# An antibody Fv against a Halorubrum ASCH domain

The target is an ASCH domain-containing protein from Halorubrum, possibly just one domain of it.

Target sequence: MSSETPSLAFADEHVPRILSGQKTATIRLDLDSRIQLGRSVTFVDSERERFATAVVDDRGYERLAVLARQGVPGHKQYEQPADLVAEMHEYYPDRRVTGDTLADVLYWERESLWE

The binder is an antibody Fv, with heavy and light variable domains.

Starting design: VH: QVQLQESGPGLVKPSETLSLTCTVSGGSGSGRYYYLGWIRQPPGKGLEWIGSIFNGGTPDYNPSLKSRVTISVDTSKNQFSLKMNSMTAADTAVYYCARMEMIIVHGLGPNFVIKDSYWGQGTLVTVSS VL: QSALTQPPSVSGAPGQRVAISCTGSSADVGAGFYVHWYQQLPRTAPKLLIYGNTNRPSGVPDRFSGSQSGTSASLVITGLQPEDEADYFCQSYLLSKLVHVFGTGTKVTVL

In silico complex, binder last:
Amino acid sequence: MSSETPSLAFADEHVPRILSGQKTATIRLDLDSRIQLGRSVTFVDSERERFATAVVDDRGYERLAVLARQGVPGHKQYEQPADLVAEMHEYYPDRRVTGDTLADVLYWERESLWE
Amino acid sequence: QVQLQESGPGLVKPSETLSLTCTVSGGSGSGRYYYLGWIRQPPGKGLEWIGSIFNGGTPDYNPSLKSRVTISVDTSKNQFSLKMNSMTAADTAVYYCARMEMIIVHGLGPNFVIKDSYWGQGTLVTVSS
Amino acid sequence: QSALTQPPSVSGAPGQRVAISCTGSSADVGAGFYVHWYQQLPRTAPKLLIYGNTNRPSGVPDRFSGSQSGTSASLVITGLQPEDEADYFCQSYLLSKLVHVFGTGTKVTVL
């Protein structure tokens, strides 16, 4: 029965953008339910090495098409919903991913990364 | 030792697109994660950051230029590229590619520095009809 | 567009002291102004003189020093030499706007 801080993995290309404060949000299809507002989450790279610990600032839930059209603050922007859908399918290749697919959006407090 | 070299045309006509490539060579740079960037300097003027990209990642751009700039990387060739649309005479400048080293200052956050060998030599691009 | 403000020029006789300021607005700088300084000779790429406000890379003469207070940083050259005649730029990453910014530049003239 571990009470350990949950972890969240990032592709290596995201690591420097997270550490620079440029990326402060992530879009996930299976976000761990232990990751909640005001709690800590451990960020790991593709080799499962910890590179940061972050405090959750907010958590949202919305269709991919809406996220792409409205934009997600602190996240890469997309010219059209199909671009976000294609990217999500790359990360989740054994899922049916469409613009109507519901996703979690996690926001973290960027200052917490550098403590 | 990391070395950077710009290549591309020295002359571009107004309204056309500038396309530059930076070839990154040399082995053991510091750190696993670093940004590659484009910086320009109009003759006799200061330096302006255009944009940067982690090797293979999402580019980040100067907001004043974002609408007409695209930066991309080809990891198989150790190259990264700049495209800038709708060039005008005001875009005449020396264009540098650079490797930017991120420094995390505990309690303060990130900053970036460019070491001596991490600047390219620069290439003059003139926008003229 | 954000900028770090520097005086356009400073001058001194050989052996004298010159100082160059680099100032950001409080809105741009935020907490902890962390500044790097570059020397640029004509038609060459910039060369790093000082990083992190005060640190001198190996090979940079100790007559170059840096400091920081508030929203301003300073580069000081003591014992001014003819080869110090160049342009000098400060540079930082402004976390408030997520931009890399260079100072407006200062031409140092040795009289």
């Amino acid at each position: 029965m571990s009470s350990e801080t949950p972890s969240l993995a990032f592709a290596d290309e995201h690591v420097p953008r997270i550490l620079s404060g440029q990326k402060t949000a992530t879009i996930r299809l299976d976000l761990d339910s232990r990751i909640q507002l005001g709690r800590s989450v451990t960020f790991v790279d593709s080799e499962r090495e910890r590179f940061a610990t972050a405090v959750v600032d907010d958590r949202g839930y919305e269709r991919l098409a809406v996220l792409a059209r409205q934009g997600v603050p602190g996240h890469k922007q997309y010219e059209q919903p199909a671009d976000l859908v294609a990217e999500m399918h790359e990360y989740y290749p054994d899922r049916r991913v469409t613009g109507d697919t519901l996703a979690d959006v996690l926001y973290w407090e960027r200052e917490s990364l550098w403590e | 030792q990391v070395q950077l070299q710009e290549s591309g045309p020295g002359l571009v006509k107004p309204s056309e697109t500038l396309s530059l490539t930076c070839t990154v060579s040399g082995g053991s740079g510091s750190g696993r994660y670093y940004y590659l960037g484009w910086i320009r300097q109009p003759p006799g003027k200061g330096l302006e950051w255009i944009g940067s990209i982690f090797n293979g990642g999402t580019p980040d751009y100067n907001p004043s230029l974002k609408s007409r700039v695209t930066i991309s990387v080809d990891t198989s060739k150790n190259q990264f590229s700049l495209k800038m649309n709708s060039m005008t005479a005001a875009d005449t400048a020396v264009y540098y590619c650079a490797r930017m080293e991120m420094i995390i200052v505990h309690g303060l956050g990130p900053n970036f520095v460019i070491k001596d060998s991490y600047w390219g030599q620069g290439t003059l691009v003139t926008v003229s009809s | 567009q954000s900028a770090l403000t520097q005086p356009p020029s400073v001058s001194g006789a050989p052996g004298q002291r010159v100082a160059i300021s680099c100032t950001g607005s409080s809105a741009d700088v935020g907490a902890g102004f962390y500044v790097h300084w570059y020397q640029q000779l004509p038609r060459t790429a910039p060369k790093l003189l000082i990083y992190g406000n005060t640190n001198r890379p190996s090979g940079v003469p100790d007559r170059f020093s840096g400091s920081q207070s508030g929203t301003s940083a300073s580069l000081v050259i003591t014992g001014l030499q003819p080869e110090d005649e160049a342009d000098y730029f400060c540079q930082s990453y402004l976390l408030s706007k997520l931009v890399h910014v260079f100072g407006t530049g200062t031409k140092v003239t040795v009289l």

The site centers on a helical stretch of the target that runs from acidic D12 and E13 through V15, P16, R17 and L19 to S20. Around it lie Q22, the strand residues D45, F51 and A52, and the C-terminal region from R110 to E115.

Binder residues carry H: or L: for their chain, and target residues have no prefix. Numbering is sequential along each chain. Each variant is built on and compared with the reference, the best design so far. All structures and binding effects are computed, and none has been tested experimentally.

## CDR-H3 and its neighbors

H:L108P + H:V113I, within CDR-H3, is predicted to disfavor binding strongly. In the reference, H:L108 only grazes W114 and H:V113 has no lasting target contact. The variant cannot be placed reliably on the target, and these sparse contacts do not explain why.

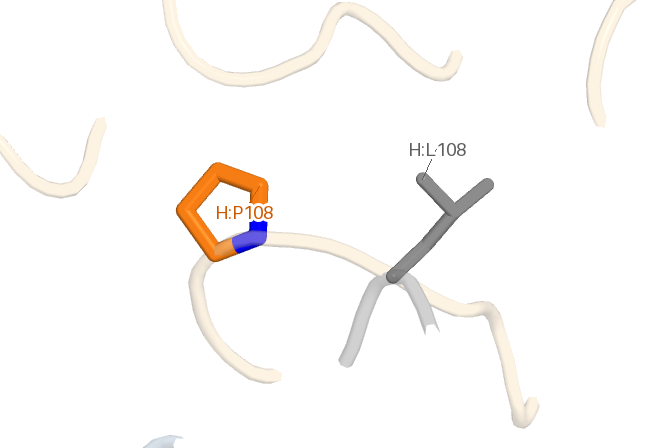
H:L108P on the reference pose, with the old side chain gray and the new one orange; target residues, blue in these close-ups, are too distant to appear. Each close-up shows one of several predicted models, with close polar atoms joined by dashes; the discussion ignores those that don't recur across predictions.

Owing to H:L108M + H:G109P, the modeled complex weakens. Both original residues brush W114; the methionine makes no stable contact, while the proline rests against S20. The binder shifts, gaining some contacts but losing H:Y33 against P16 and the H:D60 salt bridge to R17. Proline may restrict a backbone that glycine left flexible.

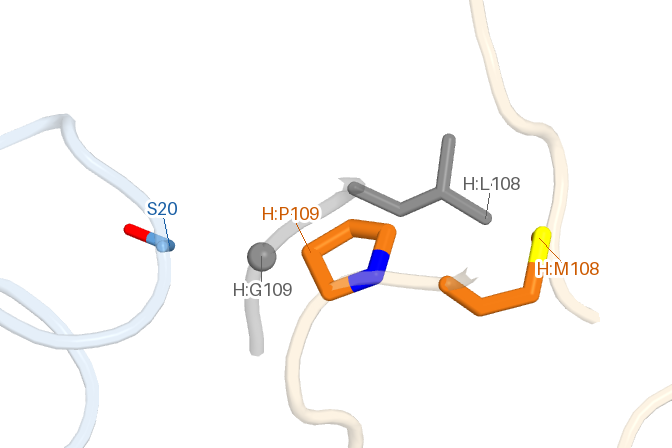
H:L108M + H:G109P near S20, with the old binder laid onto the new pose.

H:F54R + H:G109Y: predicted binding deteriorates sharply, and no dependable pose emerges. In CDR-H2, H:F54 lies against D12, E13 and P16. Arginine might seem suited to those acids, but it gives up a flat, nonpolar face for the proline ring. Tyrosine's bulk in place of glycine could also be responsible.

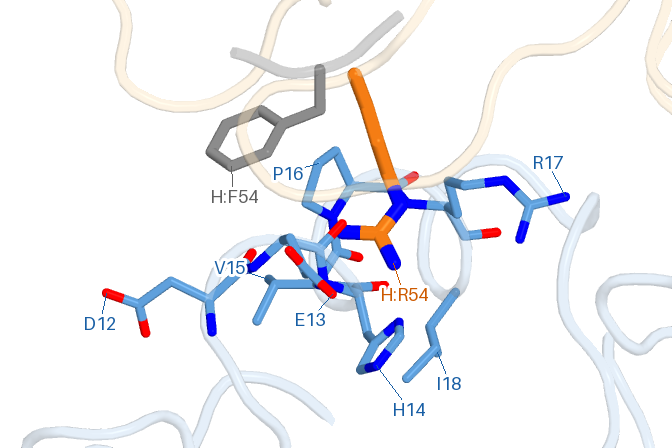
H:F54R on the reference pose, beside D12, E13, P16 and R17.

Given H:H106M + H:F112Y, the variant is expected to fall far short of the reference. H:H106 hydrogen-bonds to the backbone of W114 and E115, and H:F112 sits against S20. The substitutions remove one ring and add a hydroxyl to the other, but with the pose uncertain, their effects cannot be separated.

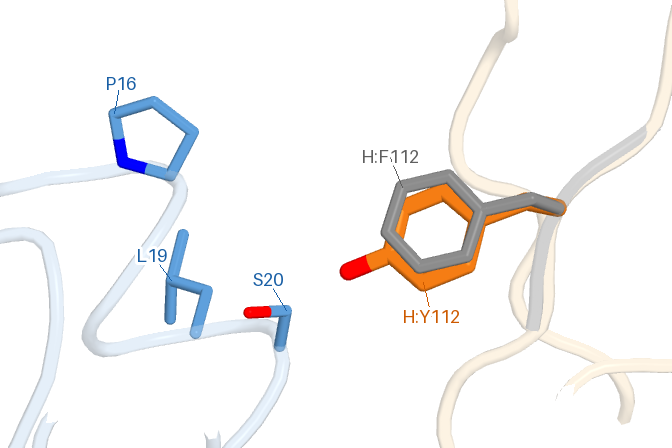
H:F112Y on the reference pose, beside P16, L19 and S20.

## Around the target helix

H:Y33D + H:Y35N, in CDR-H1, is predicted to work heavily against binding, leaving no credible pose. Both tyrosines cover P16, and H:Y33 also touches D12 and V15 and hydrogen-bonds to D45. Small polar replacements probably uncover this patch, and the aspartate would face like charges.

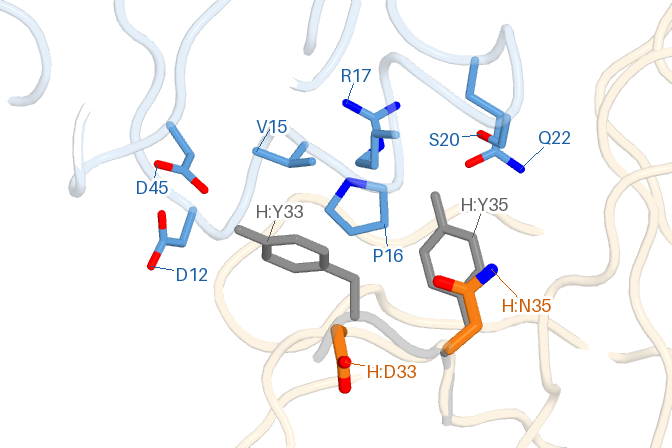
H:Y33D + H:Y35N on the reference pose, near D12, V15, P16 and D45.

With H:T58V + L:L95D, the computed complex becomes much weaker and its pose unresolved. H:T58 rests on R17, while L:L95, in CDR-L3, packs against R110 and W114. Valine removes a hydroxyl, and aspartate puts charge where leucine met an aromatic ring, a plausible cost even with R110 nearby.

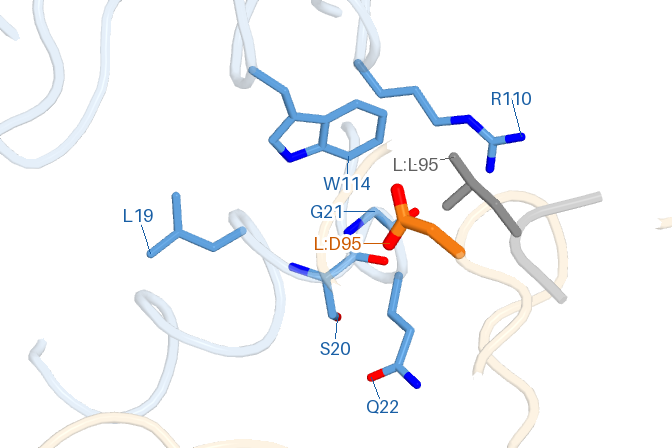
L:L95D on the reference pose, near L19, S20, R110 and W114.

H:T58D + L:L98N: modeled binding declines. The aspartate trades packing on R17 for a backbone hydrogen bond to it and a salt bridge to K76, but approaches the like-charged E87. Position L:98, formerly against G21 and Q22, now hydrogen-bonds to Q22. Meanwhile, H:Y33 and H:F54 both leave P16, suggesting that the new polar bonds do not repay the lost packing.

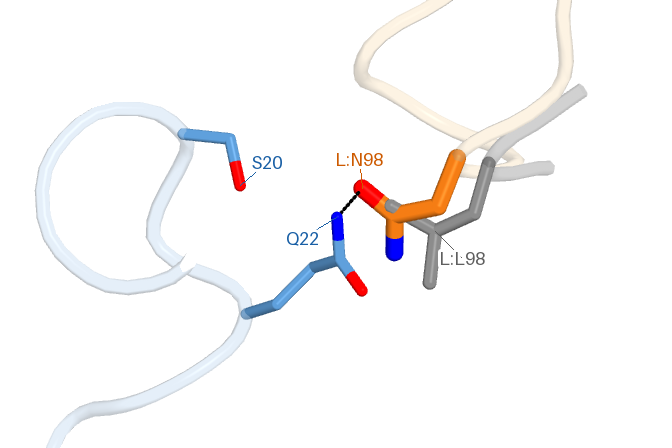
L:L98N near S20 and Q22, with the old binder laid onto the new pose.

Given H:Y33P + H:Y35M, expected binding lies far below the reference, with no trustworthy pose. These replacements are nonpolar, yet both aromatic rings over P16 disappear, along with the hydroxyl available to D45. Hydrophobicity alone seems insufficient, although proline may also distort the loop.

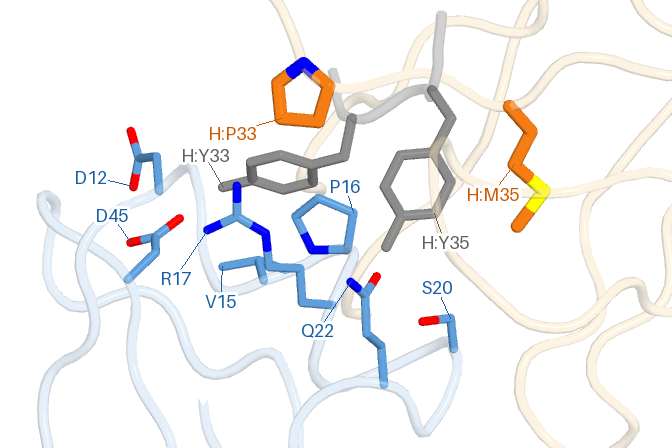
H:Y33P + H:Y35M near D12, V15, P16 and D45.

## The charged edges

H:R32Y + H:G107R is predicted to disfavor binding greatly. H:R32 forms salt bridges with D12, D45 and E47, and H:G107 makes a backbone-to-backbone hydrogen bond with W114. Tyrosine cannot form those bridges, and arginine may crowd the close backbone approach. The model finds no convincing arrangement to distinguish these explanations.

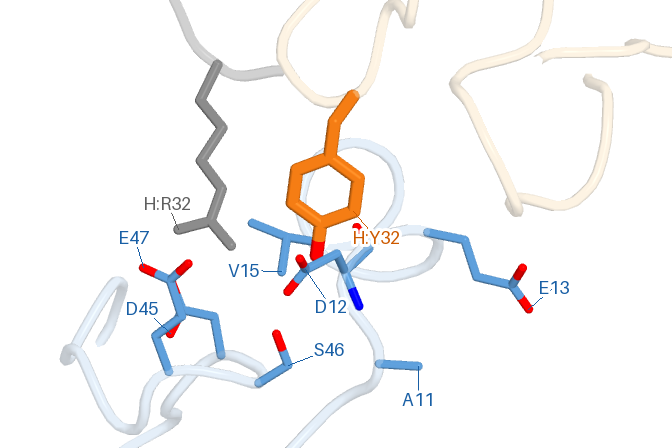
H:R32Y on the reference pose, near D12, D45 and E47.

After H:R32K + H:D60N, the complex is predicted to hold about as well as before. The lysine has no persistent target contact, and the asparagine keeps touching Q22 but loses the salt bridge to R17. These charge pairs therefore look dispensable, perhaps because water competes for them. The starting design remains the reference.

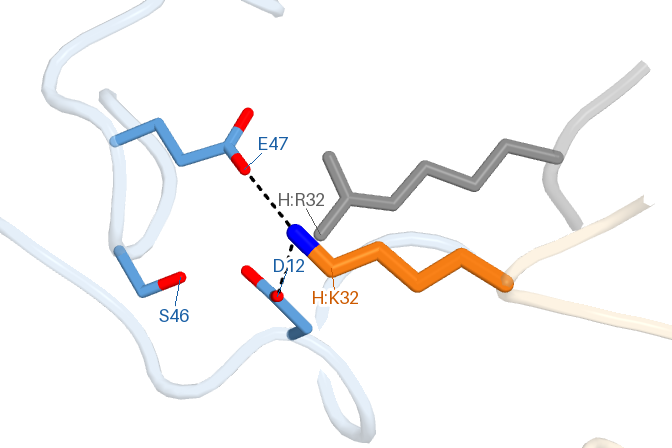
H:R32K near D12, S46 and E47, with the old binder laid onto the new pose.

## Rings along the helix and C-terminus

H:Y35F + H:H106F: predicted binding improves greatly, and this variant becomes the reference. Without its hydroxyl, the ring at H:35 extends its contact from P16 to R17 and S20. H:F106 stays against E115 without histidine's hydrogen bonds. H:Y33 gains L19, while H:R32 loses its bridges to D12 and E47. Better nonpolar packing may outweigh the lost polar bonds, though neither substitution can be credited alone.

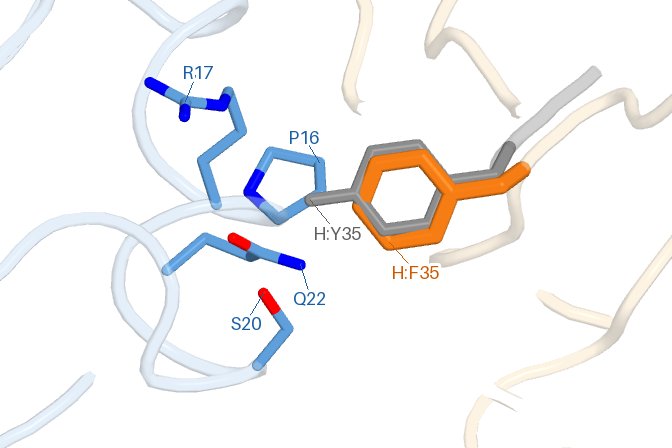
H:Y35F beside P16, R17, S20 and Q22.

Given H:G57Y + L:Y93S, the variant is expected to bind far less well than the new reference, and its placement is uncertain. H:G57 just reaches E13, where a large ring may not fit. L:Y93 hydrogen-bonds to the S20 backbone, which the much shorter serine probably cannot reach.

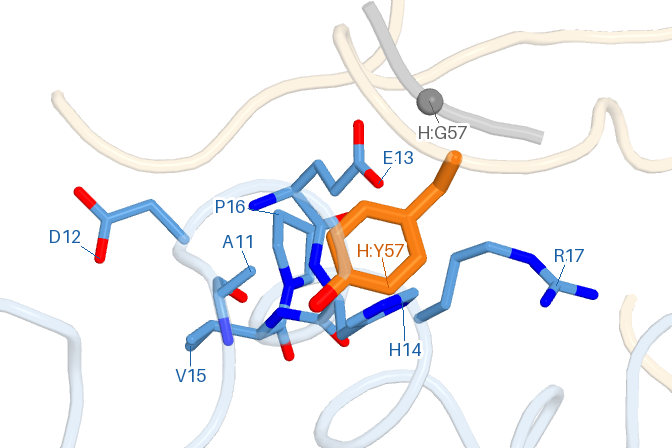
H:G57Y on the reference pose, beside the stretch from A11 to R17.

H:F54W + L:Y93S is predicted to impair binding severely, again without a reliable pose. Tryptophan enlarges the ring lying against E13 and P16. Two poor variants now share L:Y93S, which casts suspicion on it, but each includes a second, bulky substitution.

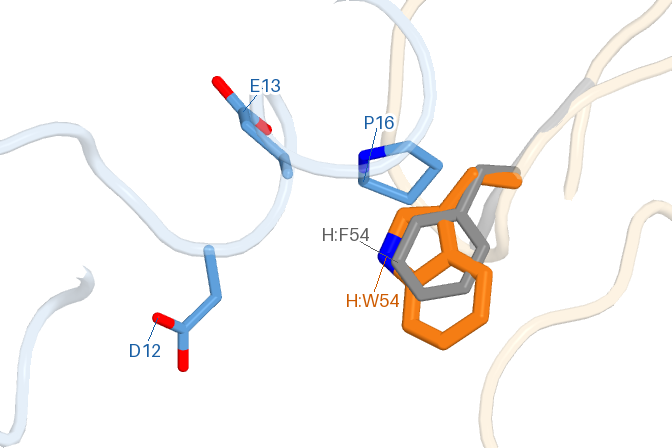
H:F54W on the reference pose, near D12, E13 and P16.

Owing to H:F35S + H:T58S, the modeled complex weakens drastically and has no well-defined pose. H:F35 covers P16, R17 and S20, and H:T58 touches R17. Two serines would offer this helix much less nonpolar surface.

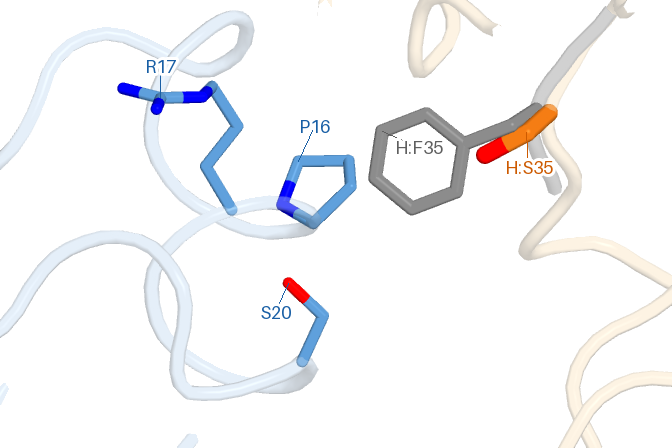
H:F35S on the reference pose, near P16, R17 and S20.

## CDR-H3 and CDR-H2 across P16

H:L108P + H:F112L: computed binding improves, making this the next reference. Position H:108 goes from grazing W114 to no regular contact, while H:112 moves from S20 onto P16 and L19, a good chemical match for leucine. The pose shifts: H:Y33 leaves L19 and hydrogen-bonds to D45, H:F54 gains D12, and H:F35 leaves P16 and R17. H:L108P also appeared in the first variant, so its effect may depend on the surrounding sequence.

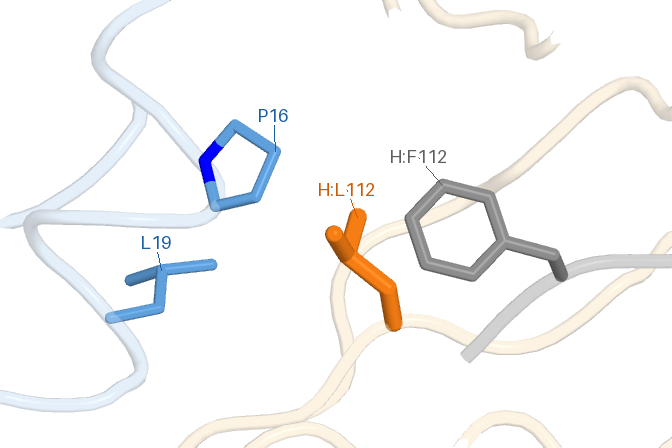
H:F112L near P16 and L19, with the old binder laid onto the new pose.

Given H:F54Y + H:L112M, the variant is expected to trail the reference by a wide margin. Methionine still touches P16 and L19. The tyrosine keeps P16 but exchanges D12, E13 and V15 for R17, and the shifted binder loses H:N55 against D12, H:F106 against W114 and L:L95 against P16. Even conservative substitutions can apparently unseat this interface.

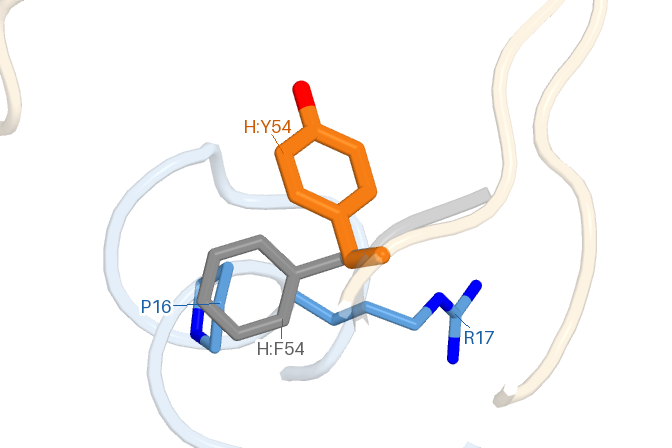
H:F54Y near P16 and R17, with the old binder laid onto the new pose.

## The whole interface

The best design carries H:Y35F + H:H106F + H:L108P + H:F112L. Its interface is modeled with confidence, and its predicted binding is far better than the starting design's.

Final design: VH: QVQLQESGPGLVKPSETLSLTCTVSGGSGSGRYYFLGWIRQPPGKGLEWIGSIFNGGTPDYNPSLKSRVTISVDTSKNQFSLKMNSMTAADTAVYYCARMEMIIVFGPGPNLVIKDSYWGQGTLVTVSS VL: QSALTQPPSVSGAPGQRVAISCTGSSADVGAGFYVHWYQQLPRTAPKLLIYGNTNRPSGVPDRFSGSQSGTSASLVITGLQPEDEADYFCQSYLLSKLVHVFGTGTKVTVL

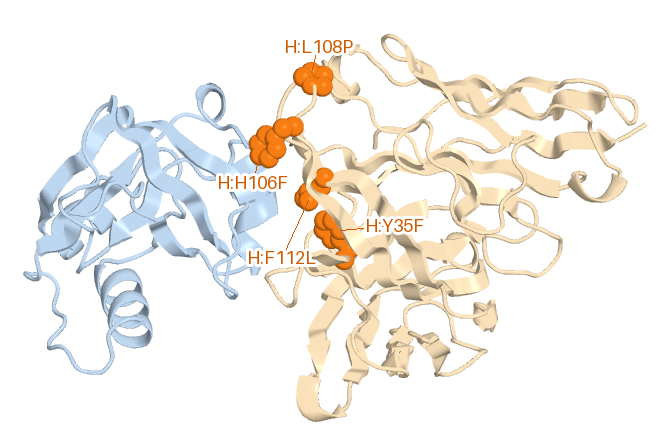
The final complex, with the target pale blue, the binder pale orange and the substituted side chains as orange spheres.

The predictions favor nonpolar cover for P16 and L19, supplied by phenylalanine at H:54 and leucines at H:112, L:95 and L:98, with H:I104 and H:P110 also against L19. They favor phenylalanine at H:106, against A52, W114 and E115, together with phenylalanine at H:35, although the latter is not among the final pose's main contacts.

Polar partners frame this core: H:Y33 and H:R32 meet D45, H:N55 meets D12, and H:D60 meets R17. The salt bridges appear more negotiable than the packing.

The models argue against removing the rings at H:33, H:35 or L:93, replacing H:F54, making the light-chain leucines polar, or enlarging the glycines at H:57, H:107 and H:109. Because every variant pairs two substitutions, each of these single-position preferences remains an inference.